Designing an antibody against a Streptomyces DUF3085 protein

The target is a DUF3085 domain-containing protein from Streptomyces, possibly just one domain of it. Its site is largely helical, with many acidic side chains among nonpolar and aromatic ones.

Target sequence: MTQNTGESYQLPDDSHLAQVLDRAEAPNAKADDVARIMCLLLAAEVRDILTGHEYPAPFDATGLELLCTAEGAVRTSGAYWTGDGTRREFEEAGAEYHLDAWACELDDTNRDTWSLLCELLSDDGATVRYRLDLTRAATL

Starting antibody Fv, heavy and light variable domains: VH: QVQLKQSGPGLVQPSQSLSITCTVSGFALRSHLFHWVRQSPGKGLEWLGVIVHGGITFYNTPFTSRLSINKDNSKSQVFFKMNSLQSNDTAIYYCARDGELGRRVMEYWGQGTLVTVSA VL: DILLTQSPVILSVSPGERVSFSCRASQSLGSYRHWYQQRTNGSPRLLIKYTDELESGIPSRFSGSGSGTDFTLSINSVESEDIADYYCQQTSSVTTTFGAGTKLELK

In silico complex, binder last:
Amino acid sequence: MTQNTGESYQLPDDSHLAQVLDRAEAPNAKADDVARIMCLLLAAEVRDILTGHEYPAPFDATGLELLCTAEGAVRTSGAYWTGDGTRREFEEAGAEYHLDAWACELDDTNRDTWSLLCELLSDDGATVRYRLDLTRAATL
Amino acid sequence: QVQLKQSGPGLVQPSQSLSITCTVSGFALRSHLFHWVRQSPGKGLEWLGVIVHGGITFYNTPFTSRLSINKDNSKSQVFFKMNSLQSNDTAIYYCARDGELGRRVMEYWGQGTLVTVSA
Amino acid sequence: DILLTQSPVILSVSPGERVSFSCRASQSLGSYRHWYQQRTNGSPRLLIKYTDELESGIPSRFSGSGSGTDFTLSINSVESEDIADYYCQQTSSVTTTFGAGTKLELK
């Protein structure tokens, strides 16, 4: 039932996520691996926020909005999409701060990797809006 | 063993700057987020700010104009600087390590640095 | 900011008694509720994270519970080493906040 009411995704436990983060922080980590790992950690953070750290609880998220500046800096907007395509804002104050810890590692050097997990939404010359596919991001 | 060691206590004159260094051992600095919290009789425990993995900082609103947090991953050091101190800034200042995944909990704390701002 | 109100200000108990510390938030927090112990001249020490998760190395006589706006720290049999101040914390928002504390003392 819960699988059919939302576009939830499966994630490794926190121990495995910590090991994956260690790989991204290694001195010889490749930019593409860092990008892919940060996308996984963004998907993990979305579940943490939406469940309030109650990981058995169901949640409904399929996409996360990313904002990319002309200079290539990436941030989150505080918005996400549910499985029915509805755009929502996180109710938790400061969700952007928790997500931006990972999003800030995305940039022009690894754009080819992280943008492949995204749908381009708009580009007004100053800001490019993307929708990160959270199901694909969660699959490392 | 995880340890956070802070530079020693300070006596600060009004309008001067405070600098505290938090030196960590037993883990890689870059793997964690670090918070600064102060404790005073008047306001209790008060969160000041955080530095995340990539070096981005977030400060509590009253401190945004005078607080700077930085780090040097190669030296295993987090740096706290606050300008324009006044007597109500007298407090014990702590650095604290967040969980590796940034799960919003302060797992380990430094020993604290007593900062006294003369009246 | 989210206001955390701790009660009572002081708990006076005899060794071996069960004691509970109360914290009330100005809004619902999810599981982002934590408890810290601070002994005289010491730093805060994490006891309970995410409402009810006992931190590694913390004695099992400590436990946490709560939902919505109300959460509780309990010690099922107080020992003399438990004399300290106890603080609740919320990390549901960017600006994390702490309660004013409850002092535990022995009669």
């Amino acid at each position: 039932m819960t699988q059919n009411t939302g576009e939830s995704y499966q994630l490794p436990d926190d121990s495995h996520l910590a090991q994956v983060l260690d790989r991204a922080e290694a001195p010889n980590a490749k930019a593409d691996d860092v990008a892919r790992i940060m996308c996984l950690l963004l998907a993990a953070e979305v579940r943490d926020i939406l469940t309030g750290h109650e990981y058995p609880a169901p949640f409904d998220a399929t996409g996360l909005e990313l904002l990319c500046t002309a200079e290539g800096a990436v941030r989150t907007s505080g918005a996400y999409w549910t499985g029915d395509g509805t755009r929502r804002e996180f109710e938790e104050a400061g969700a952007e701060y928790h997500l931006d810890a990972w999003a800030c590692e995305l940039d022009d050097t690894n754009r080819d990797t992280w943008s492949l997990l995204c749908e381009l939404l708009s580009d007004d010359g100053a800001t490019v809006r993307y929708r990160l596919d959270l199901t694909r991001a969660a699959t490392l | 063993q995880v340890q956070l060691k802070q530079s020693g206590p300070g006596l600060v004159q009004p309008s001067q700057s405070l600098s505290i260094t938090c030196t960590v051992s037993g883990f890689a600095l870059r793997s964690h987020l670090f918070h600064w919290v102060r404790q005073s009789p008047g306001k209790g425990l008060e969160w000041l700010g955080v530095i995340v993995h990539g070096g981005i900082t977030f400060y509590n609103t009253p401190f945004t104009s005078r607080l700077s947090i930085n780090k040097d991953n190669s030296k295993s050091q987090v740096f706290f600087k606050m300008n324009s101190l006044q007597s109500n800034d007298t407090a014990i200042y702590y650095c604290a390590r967040d969980g590796e995944l940034g799960r919003r909990v302060m797992e380990y704390w430094g020993q604290g640095t007593l900062v006294t701002v003369s009246a | 900011d989210i206001l955390l109100t701790q009660s009572p200000v002081i708990l006076s108990v005899s060794p071996g008694e069960r004691v509970s510390f109360s914290c009330r938030a100005s809004q619902s927090l999810g599981s982002y509720r934590h408890w810290y112990q601070q002994r005289t001249n010491g730093s805060p020490r994490l006891l309970i994270k995410y409402t009810d998760e006992l931190e590694s190395g913390i004695p099992s006589r400590f436990s946490g519970s709560g939902s919505g706006t109300d959460f509780t720290l309990s010690i099922n049999s107080v020992e003399s080493e438990d004399i300290a101040d106890y603080y609740c914390q919320q990390t549901s928002s960017v600006t994390t906040t702490f309660g004013a504390g409850t002092k535990l003392e022995l009669k």

Numbering runs sequentially along each chain rather than following an antibody scheme. All structures and outcomes here are model predictions, not experimental measurements. Each variant is compared with the template, the best design up to that point.

Variant 1. R to K at heavy position 103, in CDR-H3, is predicted to be harmful. Arginine forms salt bridges with target D14, E45 and D48. Lysine loses all three, instead touching target H53 and hydrogen bonding to Y55. Arginine's broad guanidinium group probably spans this acidic cluster better than a single amino group can.

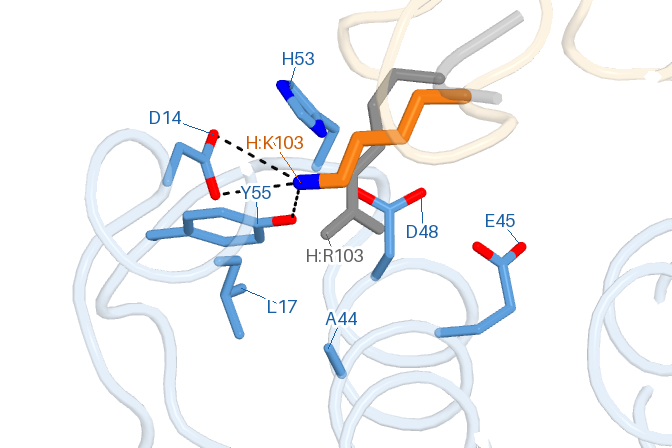
Heavy R103K near target D14, E45 and D48, with the old side chain gray, the new one orange and target residues blue. Here and below, any dashes link polar atoms that lie close in one sampled model; only those that persist from model to model count as bonds in the text.

Variant 2. With L to E at heavy position 101, also in CDR-H3, computed binding goes down sharply. Leucine rests against target D14 and L17, whereas the variant cannot be placed reliably. A carboxylate likely suffers both from burial and from the nearby charge of D14.

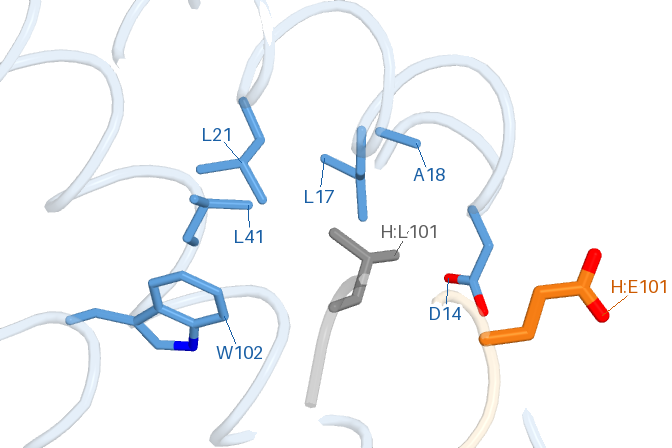
Heavy L101E, laid onto the template's pose, near target D14, L17 and L21.

Variant 3. F to V at heavy position 58, in CDR-H2, makes computed binding go down. Both residues touch target Y97, and new contacts appear elsewhere, including a hydrogen bond from heavy H53 to target E105. The contacts do not explain the loss, though short valine may cover the tyrosine ring less well.

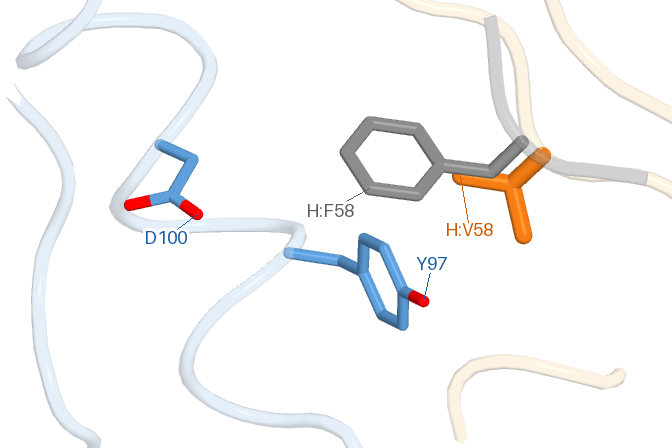
Heavy F58V beside target Y97 and D100.

Variant 4. Combining R to N at heavy position 104 with S to T at light position 31 is predicted to be very harmful. In the template, the arginine pairs with target E45 and E92 and contacts H98, while the CDR-L1 serine hydrogen bonds to target G52 and E54. The variant's pose is uncertain. Losing a positive charge is a plausible cause, but the two effects cannot be separated.

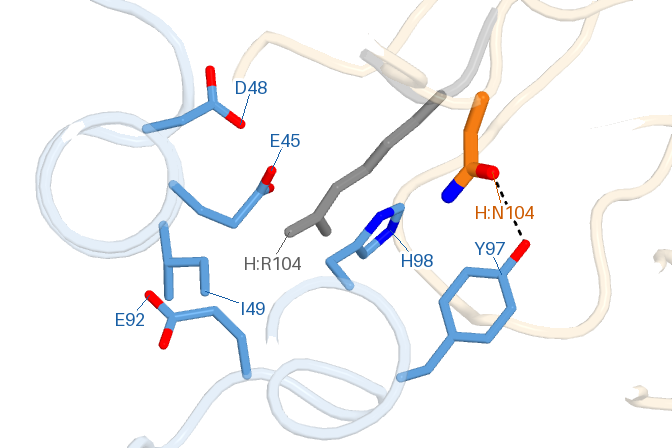
Heavy R104N near target E45, E92 and H98.

Variant 5. Computed binding goes down with F to Y at heavy position 58 plus Y to H at light position 32. Heavy Y58 still touches target Y97 and adds a hydrogen bond to D100. Light H32 keeps the bond to the side chain of target D48 but loses the one to its backbone, perhaps through shorter reach. Light V94 also leaves target Y97. Either mutation could be responsible.

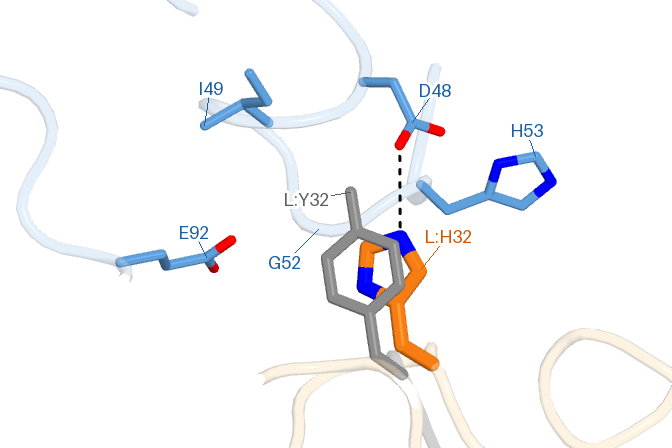
Light Y32H near target D48, G52 and H53.

Variant 6. L to T at heavy position 101, with G to T at heavy position 102, is predicted to be strongly harmful. The leucine lies against target D14 and L17, and the glycine only grazes H98. No dependable pose emerges for the variant. Threonine may be too short and polar to replace leucine, although its neighbor could contribute.

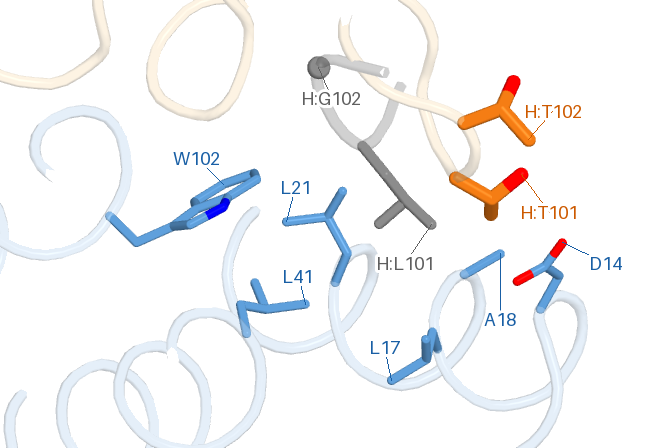
Heavy L101T and G102T near target D14, L17 and L21.

Variant 7. With H to Y at heavy position 35 and F to M at heavy position 58, computed binding goes up. Position 35 goes from brushing target Y97 to having no stable contact, while methionine preserves the packing on Y97. Nearby, heavy I56 gains target R75 and D100. Flexible methionine may let CDR-H2 settle better, but neither mutation is tested alone. This variant becomes the template.

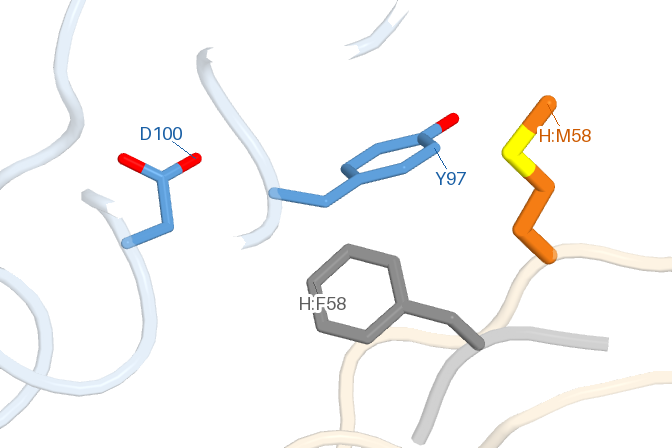
Heavy F58M beside target Y97 and D100.

Variant 8. R to V at heavy position 30, together with L to Q at heavy position 101, sends computed binding far down. In this template, the CDR-H1 arginine forms a salt bridge with target E105, and the leucine touches D14, L17 and L21. The variant has no trustworthy pose. Removing a charge pair and making a nonpolar contact polar could both matter.

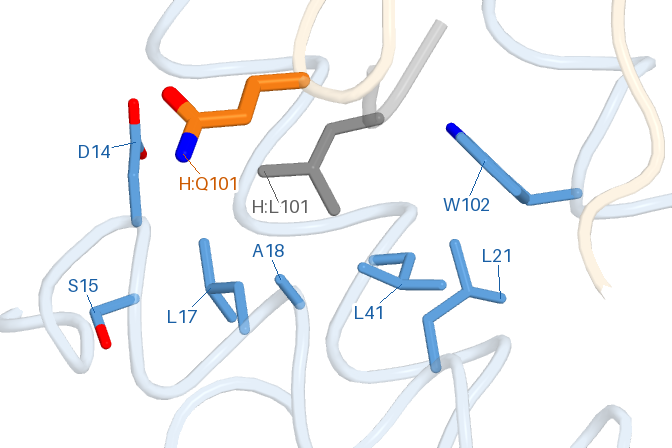
Heavy L101Q, laid onto the template's pose, near target D14, L17 and L21.

Variant 9. Changing L to F at both heavy positions 33 and 101 is predicted to be very harmful. Heavy F33 packs against target A101, which leucine hardly reaches. Heavy F101 keeps target D14 and L17 but trades L21 for L41, and light S31 loses its backbone-to-backbone bond with target G52. The added bulk of either ring may shift the loops.

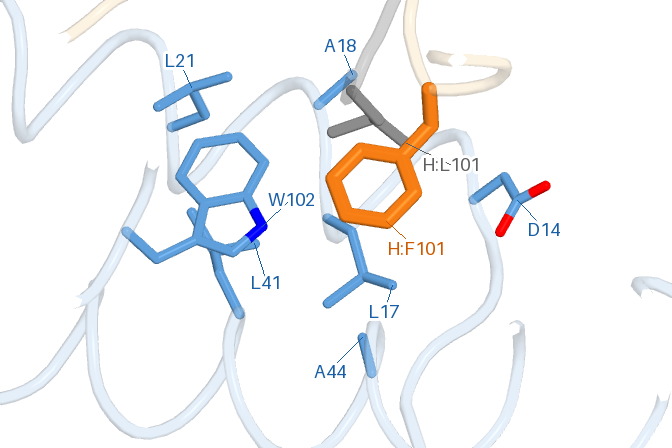
Heavy L101F near target D14, L17, L21 and L41.

Variant 10. Computed binding goes down steeply with L to I at heavy position 101 and Y to F at light position 32. The leucine contacts target D14, L17 and L21, and the tyrosine hydrogen bonds to both the backbone and side chain of D48. The variant's placement is unreliable. Phenylalanine lacks the hydroxyl for those bonds and isoleucine branches differently, so either conservative mutation may be costly.

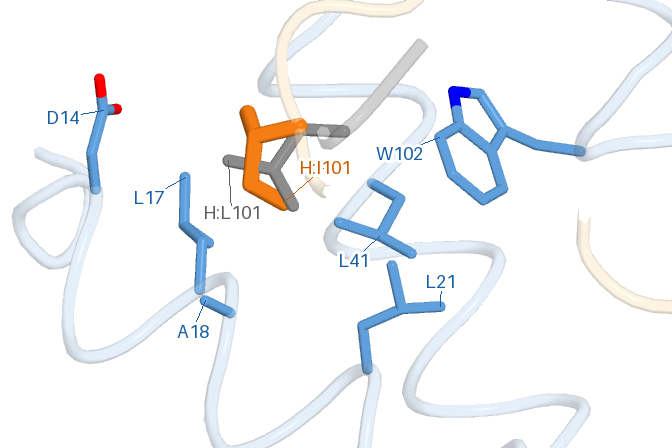
Heavy L101I near target D14, L17 and L21.

Variant 11. S to F at heavy position 31, with S to K at light position 92, is predicted to be helpful. The CDR-H1 serine contacts only target E25, with a hydrogen bond. Phenylalanine gives up that bond but packs against target L21, A24, E25, M38, W102 and E105. Light position 92 only skims target E92 before and after. Filling a largely nonpolar patch is the likelier explanation, though lysine's charge may also help. Both mutations enter the template.

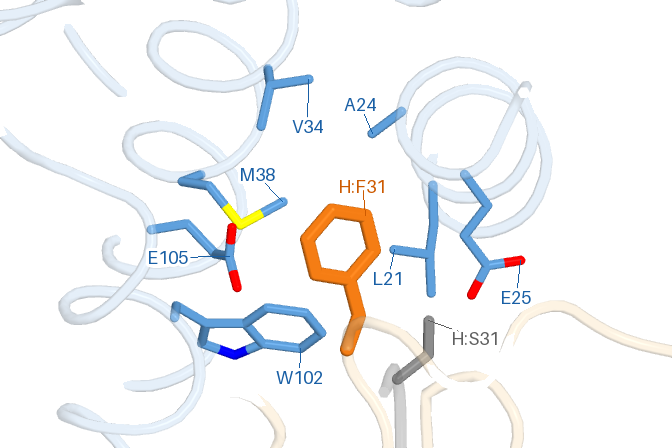
Heavy S31F among target L21, A24, E25, M38 and W102.

Variant 12. E to S at heavy position 100, with G to T at heavy position 102, is predicted to be harmless but no improvement. Serine removes a negative charge near target D22 and just brushes L21. Position 102 has no lasting contact with either residue in place. This tolerance suggests that position 101 was the main problem in variant 6. The template is unchanged.

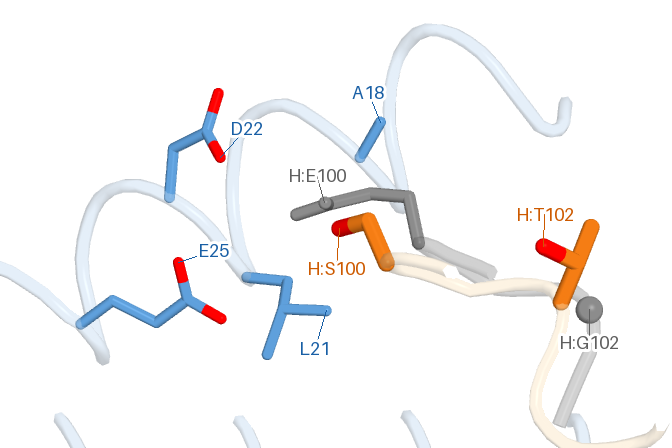
Heavy E100S and G102T with target A18, L21 and D22.

Variant 13. H to K at heavy position 53 plus R to L at heavy position 104 makes computed binding go down. Lysine packs on target A101 and W102 but loses histidine's hydrogen bond to E105. Leucine keeps arginine's contact with target H98 but cannot form its salt bridge with E92. Packing apparently fails to replace these polar interactions, though each mutation's share is unknown.

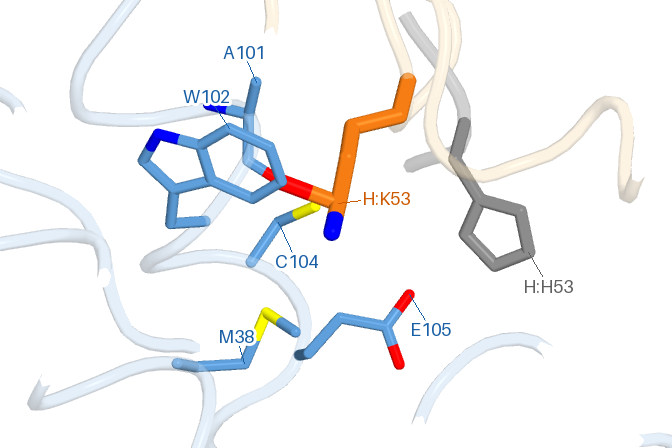
Heavy H53K near target A101, W102 and E105.

Variant 14. Pairing L to Q at heavy position 101 with V to L at light position 94 is predicted to be harmful. Leucine at heavy 101 touches target D14, L17, A18 and L21, while glutamine retains only D14. In CDR-L3, the new leucine keeps target Y97 but loses G94. The lost nonpolar packing at heavy 101 is the likelier cause.

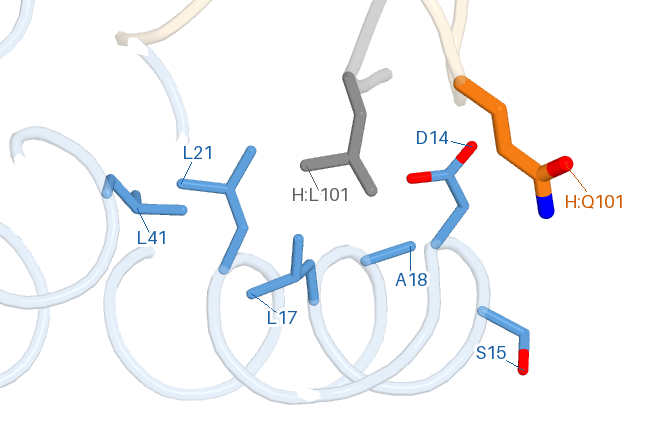
Heavy L101Q near target D14, L17, A18 and L21.

Variant 15. With L to I at heavy position 33, in CDR-H1, computed binding goes up. Leucine packs on target Y97, whereas isoleucine makes no steady target contact. Heavy V50 and V52 also leave Y97, but heavy I56 gains target C104, and heavy R103 regains its salt bridge with E45 and packs on D48. The benefit seems indirect, perhaps from how neighboring loops sit. The mutation is kept.

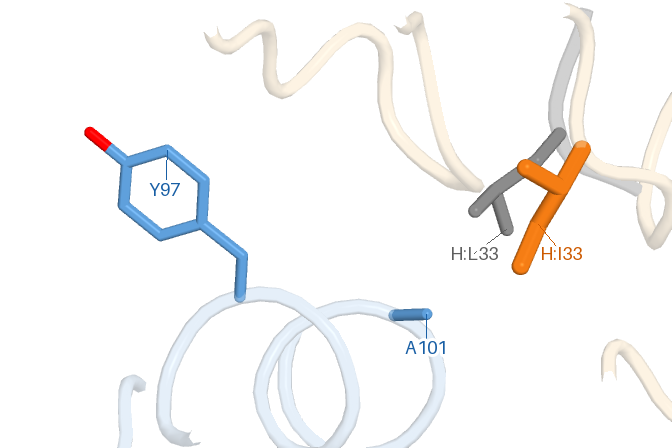
Heavy L33I with target Y97 and A101.

Variant 15 is the best design overall, with a confidently modelled interface and computed binding far above the start. It carries heavy S31F, L33I, H35Y and F58M, and light S92K.

Final sequence: VH: QVQLKQSGPGLVQPSQSLSITCTVSGFALRFHIFYWVRQSPGKGLEWLGVIVHGGITMYNTPFTSRLSINKDNSKSQVFFKMNSLQSNDTAIYYCARDGELGRRVMEYWGQGTLVTVSA VL: DILLTQSPVILSVSPGERVSFSCRASQSLGSYRHWYQQRTNGSPRLLIKYTDELESGIPSRFSGSGSGTDFTLSINSVESEDIADYYCQQTKSVTTTFGAGTKLELK

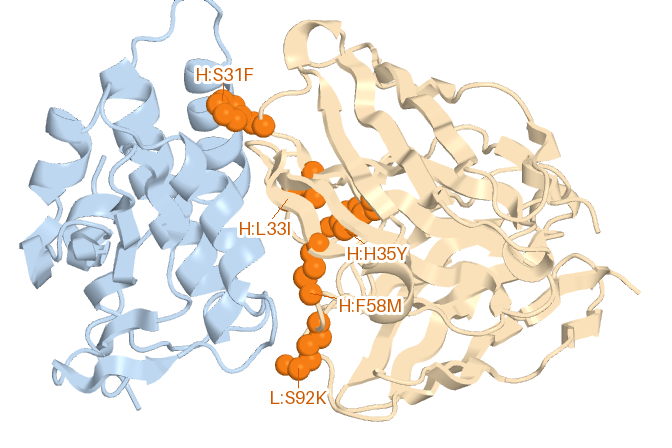
The final complex, with the target pale blue, the binder pale orange and side chains that differ from the start as orange spheres.

For this target, the predictions favor positive charges on its acidic clusters and well-fitted nonpolar groups beside them. Arginine at heavy 103 engages target D14, E45 and D48, and arginine at heavy 104 reaches E92. Leucine suits heavy 101, against target L17 and A18, as every variant replacing it fares worse, although only glutamate is tested alone. Phenylalanine at heavy 31 covers the patch around target L21 and M38. Light Y32 and S31 supply hydrogen bonds to target D48, G52 and E54.

The predictions also favor isoleucine at heavy 33 and, in combination with heavy Y35, methionine at heavy 58 against target Y97. They disfavor lysine at heavy 103, valine at heavy 58 and negative charge at heavy 101. Less certainly, since the evidence comes from paired mutations, they argue against removing the charge at heavy 104 or the hydroxyl at light 32.